Mutating a nanobody against an IPExxxVDY family protein

The target is an IPExxxVDY family protein from a Bacteroidales bacterium: MAASKKQILKDEPTEFKLLAIASSLSISQMAWNINRACTFSLSHNTELEDILGFPSFTDRQTYAGRVITLIGNKVTGKVLHAKLSNIDFLMEISGNTDEQFIADTLKQLKTINGIQVITQVQPSFLKLKEPYCVE

The starting nanobody, numbered sequentially rather than by an antibody scheme: QVQLQESGGGLVQAGGSLRLSCAASGSSISDRGMGWYRQAPGKQRELLASIFSGGIIIYADSVKDRFTISRDNAKNTVYLQINSLKPEDTAVYYCNSHDLFSGPGTEQYWGQGTQVTVSS

Folding the sequences together gives this model.
């Protein structure tokens, strides 16, 4: 029998990063838990929500040159990204970021109760050329 | 530590079907993410489908209507049903196992792969 190969997942070189999150928490509960676990300052982004039509929270304050955005993937009657129809939230990290920041953030997110799945998704998988939120 | 063994590949005519199996050992897959990838000669390995605990499934657009991923936790096995096969589907198919929380710095495990060859 051929043996399995172990590998450590590496971050891909892109302008922004996306995490797909499956959870039954509401977006307000998710934002609160992320702020507590990661020491972020996510707050409701009414401008982005009005443009997209989906619940949106953004942190522009915690890190210079880096923006964290949490977006609900589903509302009644529509889904933002149909390829991710089983996914409830996207977390976008744009601006100045690196592999270590994403790895550290993932470790912190693992401490949150109520998250079933977090997986990194390449922006190209969703045909996204630019982040939803920039500095 | 998870060990993965793919099976069910082979030669098939265009329009045919195959069911690939990925038997896991060493630990349970019930609390892991499992995926199927393929790699054709000279091409990069591409994700086809992922299945997580709780029935959460992600499919690549290229295979969404033709491929079906499923898991049987009691048998510690993941399956990929591949229908309406085309010569372009010829590749080595790999099973992958990873944490439910996956991203940079997380461990993943790969099987050795099973060859699927689709003749016209």
């Amino acid at each position: 029998m051929a043996a399995s190969k172990k590998q450590i997942l590496k971050d891909e070189p892109t302008e922004f990063k996306l995490l797909a999150i499956a959870s039954s928490l509401s977006i307000s509960q998710m934002a609160w838990n992320i702020n507590r676990a990661c020491t972020f300052s996510l707050s409701h982004n009414t401008e982005l929500e009005d443009i997209l039509g989906f619940p949106s929270f953004t942190d522009r304050q915690t890190y210079a040159g880096r923006v964290i955005t949490l977006i609900g993937n589903k509302v009644t009657g529509k889904v933002l990204h149909a390829k991710l129809s089983n996914i409830d939230f996207l977390m976008e990290i744009s601006g100045n970021t690196d592999e270590q920041f994403i790895a550290d953030t993932l470790k912190q997110l693992k401490t949150i109760n109520g998250i079933q799945v977090i997986t990194q998704v390449q922006p190209s998988f969703l045909k996204l050329k630019e982040p939803y939120c920039v500095e | 530590q998870v060990q993965l063994q793919e099976s069910g590949g082979g030669l098939v005519q265009a329009g045919g079907s195959l069911r690939l199996s990925c038997a896991a050992s060493g630990s349970s897959i019930s609390d892991r993410g499992m995926g199927w990838y393929r790699q054709a000669p000279g091409k990069q390995r591409e994700l086809l489908a992922s299945i997580f605990s709780g029935g959460i499934i992600i499919y690549a657009d290229s295979v969404k209507d033709r491929f079906t991923i499923s898991r049987d936790n009691a048998k510690n096995t993941v399956y990929l049903q591949i229908n309406s096969l085309k010569p372009e589907d010829t590749a080595v198919y790999y099973c992958n196992s990873h944490d439910l929380f996956s991203g940079p710095g997380t461990e993943q495990y790969w099987g050795q792969g099973t060859q699927v060859t689709v003749s016209s």

Every structure and every verdict on binding here comes from computation, not from measurement.

What does F101Y do to the starting design? In the nanobody's CDR3, F101 rests against target K110, I115 and I118. The mutation is predicted to be very harmful, and the mutant cannot be placed reliably on the target. Tyrosine adds only a hydroxyl, which probably fits poorly among these largely nonpolar side chains.

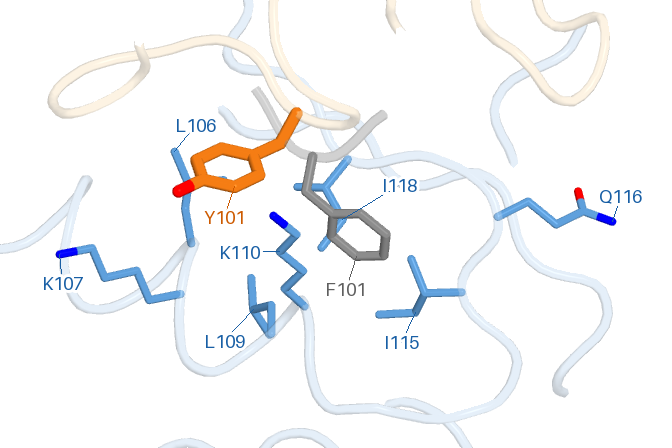
F101Y near target K110, I115 and I118, with the old side chain gray, the new one orange and target residues blue. Only one of the repeated predictions is pictured each time, with dashes for its possible hydrogen bonds; the text counts only contacts that most of the models share.

Can leucine stand in for isoleucine, as in I56L? This CDR2 residue touches target A22, Q116 and V117. The swap is computed to be strongly unfavorable, leaving no dependable binding geometry. Since the two side chains are isomers, shape seems to matter as well as greasiness.

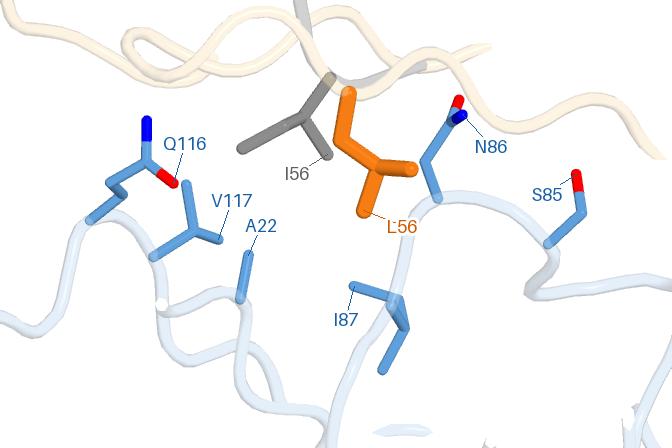
I56L beside target A22, Q116 and V117.

What happens when the tyrosine has company, in L100Q+F101Y? Nanobody L100 forms a backbone hydrogen bond with target I118, next to the patch that F101 covers. The pair is predicted to be harmful, though less so than F101Y alone. Q100 keeps the bond, and Y101 touches target K110 and I118 but not I115. Contacts with target S4 and D11 also go, as does the bond from nanobody G105 to target L9. Glutamine apparently offsets part of the tyrosine's cost.

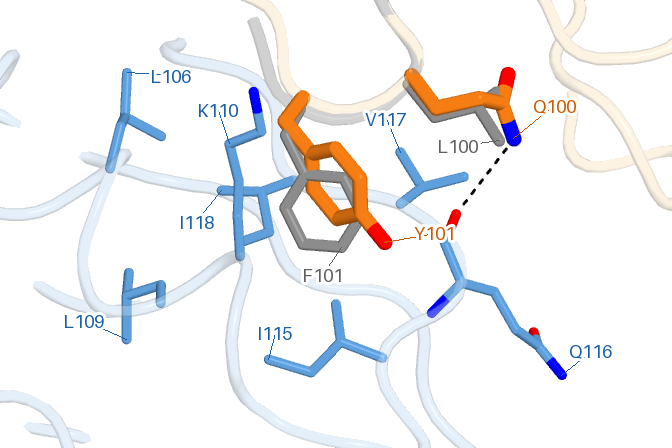
L100Q+F101Y near target K110, I115 and I118.

How does Y109Q fare? Y109, late in CDR3, lies against target K6. The mutant is computed to be highly unfavorable, with no trustworthy placement. An aromatic ring offers a lysine a broad face to lie on, which glutamine probably cannot supply.

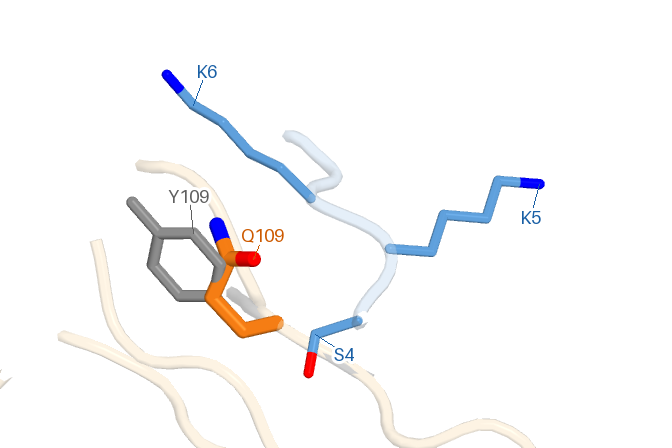
Y109Q alongside target S4, K5 and K6.

What about a charge in CDR2, through I58K? I58 sits against target L84, I87 and F125. Lysine here is predicted to be severely harmful, and no convincing complex forms. The likely cost is stripping water from a charged group to fit it into a hydrophobic patch.

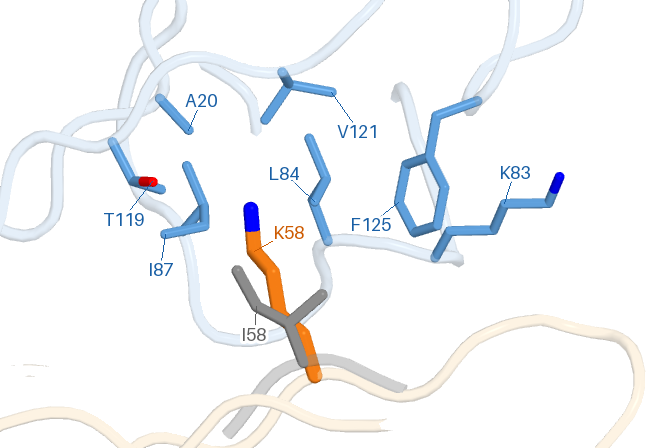
I58K among target L84, I87 and F125.

Does the side chain matter in T106A? This CDR3 threonine pairs with target L9 backbone to backbone. Alanine is computed to be very unfavorable, and the binding mode becomes uncertain. The contacts do not explain this, though threonine's preference for extended strands may contribute.

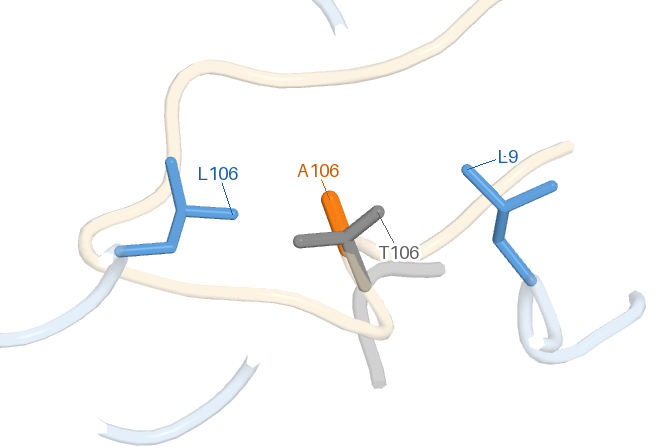
T106A near target L9 and L106.

Suppose a ring gives way to a flexible chain, as in F52M? F52 in CDR2 covers target V117 and T119. The change is predicted to be very harmful, with no settled position for the nanobody. Methionine may lack the flat, rigid surface that suits this target strand.

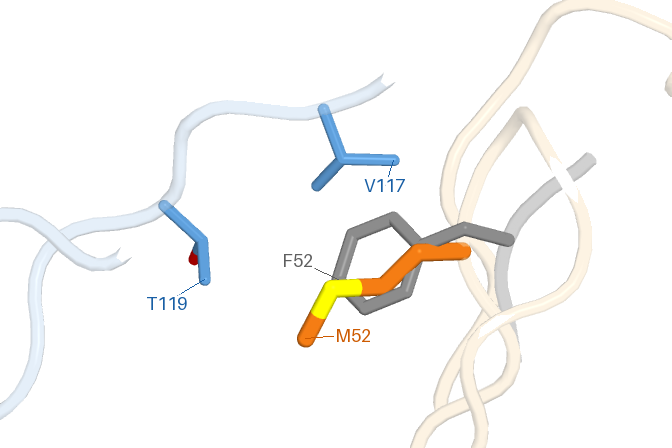
F52M beside target V117 and T119.

What comes of stiffening CDR3 with S102P? S102 makes backbone hydrogen bonds with target I118 and Q120 and also bonds to T119. Proline is computed to be strongly unfavorable and yields no reliable complex. It has no amide hydrogen and restricts the backbone, so it probably disrupts the pairing.

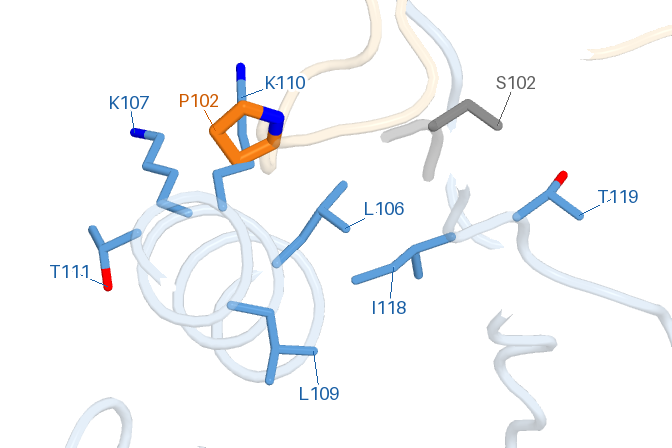
S102P with target L106, I118 and T119.

How do two loops respond to I56V+L100Q? Nanobody I56 touches target A22, Q116 and V117, while L100 bonds to target I118. Together the mutations are predicted to be highly harmful, leaving the arrangement unresolved. Valine may be too short to fill the space, but it is not tested alone.

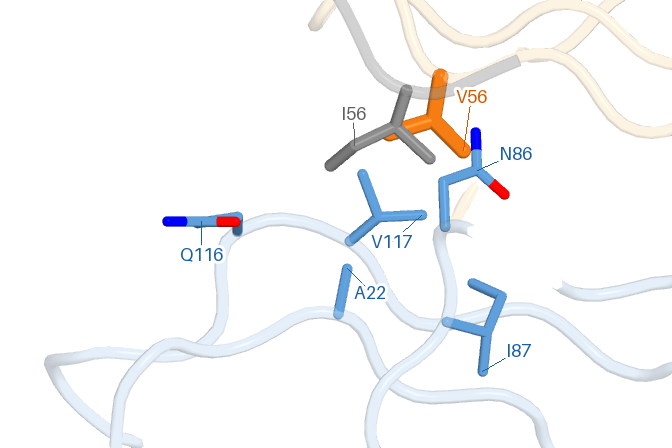
I56V near target A22, Q116 and V117.

And two conservative swaps, I58L+F101Y? Nanobody I58 meets target L84, I87 and F125, and F101 meets target K110, I115 and I118. This mutant is computed to be very unfavorable and has no credible fit. F101Y does similar damage alone, so we learn little about the leucine.

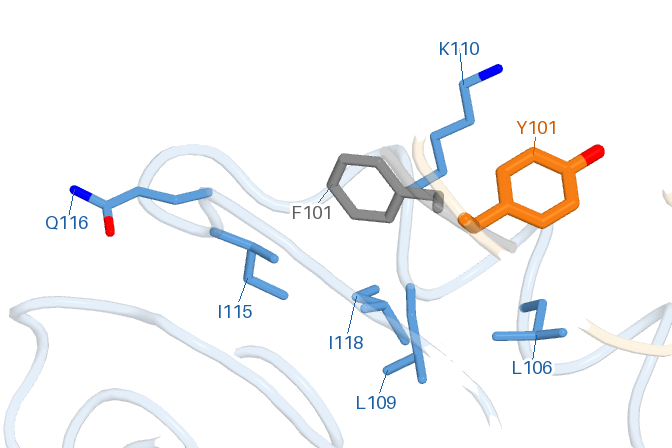
F101Y among target K110, I115 and I118.

What do larger CDR3 side chains bring in L100Y+P104K? L100 bonds to target I118, and P104 nestles against target D11, E99, I102 and Q120. The combination is predicted to be severely harmful, with no clear binding mode. Lysine could complement the nearby acids, but losing proline may loosen the turn. Either mutation could be responsible.

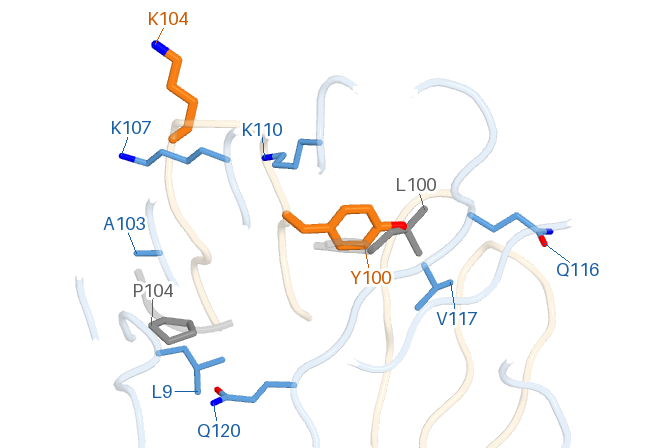
L100Y+P104K near target A103, V117 and Q120.

What of S102N+P104Y in the same loop? S102 bonds along target I118 to Q120, and P104 touches target D11, E99, I102 and Q120. The pair is computed to be strongly unfavorable and cannot be positioned with confidence, so the starting nanobody remains the best design so far. Both mutants lacking P104 fare badly, which casts suspicion on its loss without proving it.

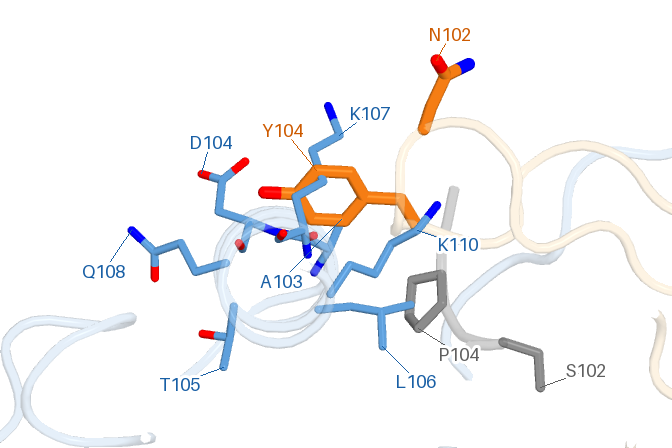
S102N+P104Y near target A103, L106 and K107.

What follows from changing CDR2 neighbors with I58L+Y59G? I58 lies on target L84, I87 and F125, whereas Y59 only grazes target K83 and F125. This mutant is computed to be strongly favorable and becomes the best design so far. L58 keeps the hydrophobic contacts and adds target T119, and G59 forms a backbone hydrogen bond with target K83.

Elsewhere, nanobody L47 reaches target F125, G55 bonds to target N86, and F101 replaces I56 against target Q116, while D61 stops packing against target K83. Glycine may free the backbone to approach the target, but neither mutation is tested alone, so the credit belongs to the pair.

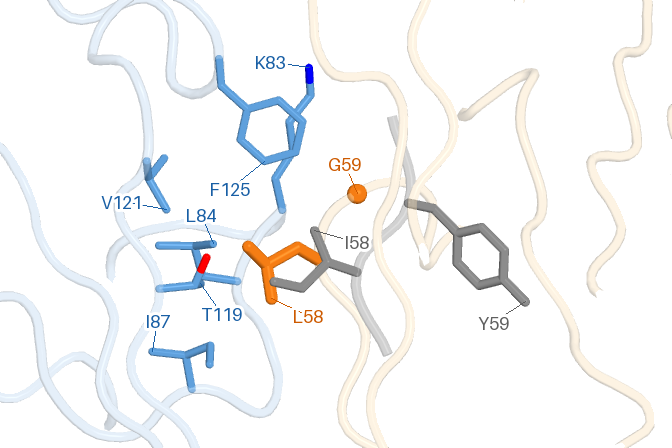
I58L+Y59G beside target K83, L84, I87, T119 and F125.

With that pair carried forward, what does Y109N do? Nanobody Y109 still leans on target K6. Asparagine is predicted to be very harmful, and no dependable complex emerges. Like glutamine, it puts an amide in place of a ring, which again suggests that the lysine needs a broad packing surface.

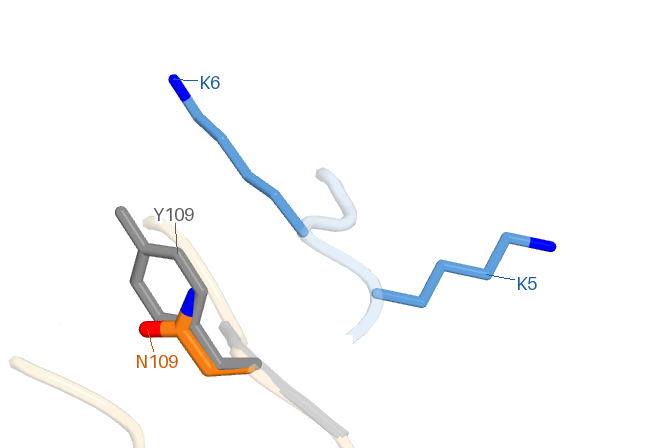
Y109N next to target K5 and K6.

How does L100Q behave as a single addition? L100 holds target I118 through its backbone. The mutation is predicted to be helpful, and it joins I58L+Y59G in the best design so far. Q100 keeps the bond, while nanobody G55 loses target N86 and nanobody Q112 loses target A2. These contacts do not account for the gain, although it agrees with glutamine's earlier softening of F101Y.

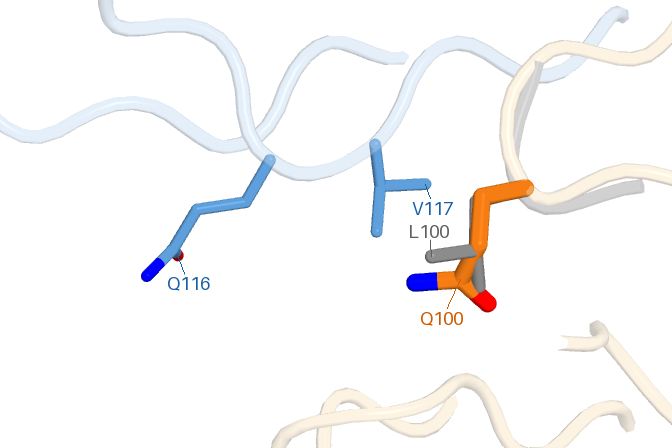
L100Q near target Q116 and V117.

What if S102N is made with the proline left in place? Nanobody S102 bonds to target I118, T119 and Q120. The change is predicted to be harmless but no real improvement, so serine stays. N102 preserves those bonds and also presses on target T119, while nanobody I56 loses target A22. Backbone pairing seems to be what counts here, and P104Y now looks the likelier cause of the earlier double mutant's result, though the background differs.

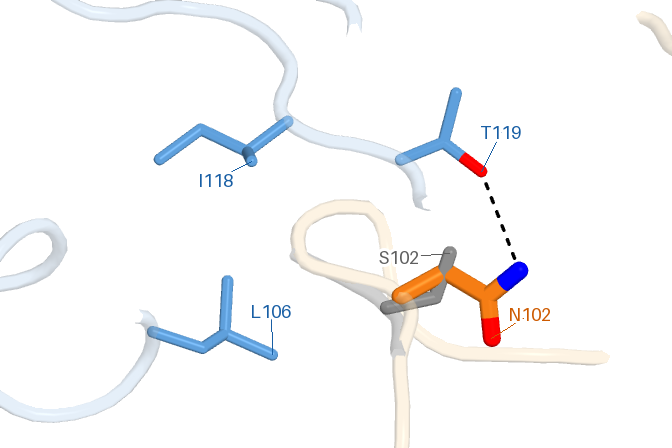
S102N beside target L106, I118 and T119.

How does arginine fare in CDR2, as L58R? L58 contacts target L84, I87, T119 and F125. The mutation is computed to be highly unfavorable, gives no reliable placement, and is dropped. As with lysine, a long, charged side chain probably suits this greasy patch poorly.

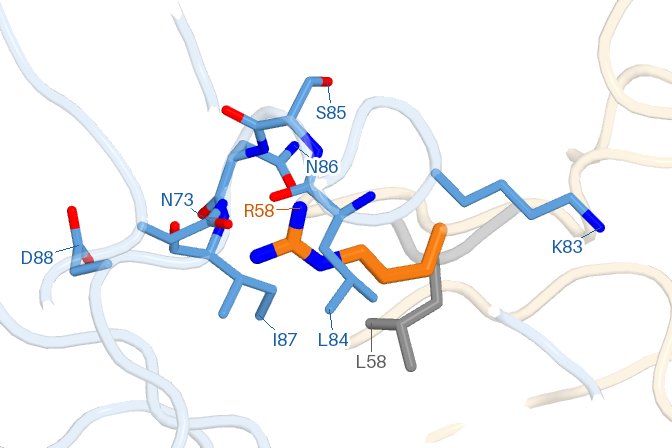
L58R near target K83, L84 and I87.

The best design overall carries I58L+Y59G+L100Q. Its interface is modelled with confidence and is computed to be far more favorable than that of the start.

Its sequence: QVQLQESGGGLVQAGGSLRLSCAASGSSISDRGMGWYRQAPGKQRELLASIFSGGIILGADSVKDRFTISRDNAKNTVYLQINSLKPEDTAVYYCNSHDQFSGPGTEQYWGQGTQVTVSS

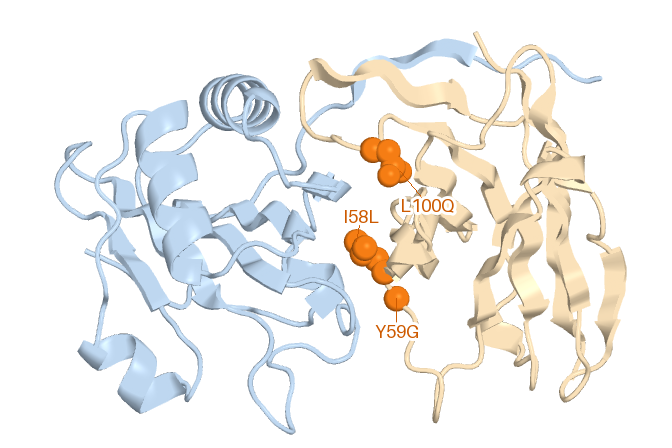
The final complex, with the target pale blue, the nanobody pale orange and side chains that differ from the start as orange spheres.

So what does this target want from a binder? The predictions favor a CDR3 that pairs its backbone with two target strands: nanobody positions 100 and 102 with target I118 and Q120, and positions 105, 106, 108 and 110 with the target stretch from K5 to L9. On that scaffold they prefer glutamine to leucine at 100, accept serine or asparagine at 102, and favor keeping threonine at 106 and probably proline at 104.

They also favor aromatic rings, with nanobody F52 on target V117 and T119, F101 on target K110, I115 and I118, and Y109 on target K6. In CDR2 they prefer isoleucine at 56 and an aliphatic residue at 58 against target L84, I87 and F125, best as leucine paired with glycine at 59. They weigh against positive charge at 58, a hydroxyl on the ring at 101, proline at 102, and giving up the rings at 52 or 109. Even a swap as modest as I56L can carry a large predicted cost.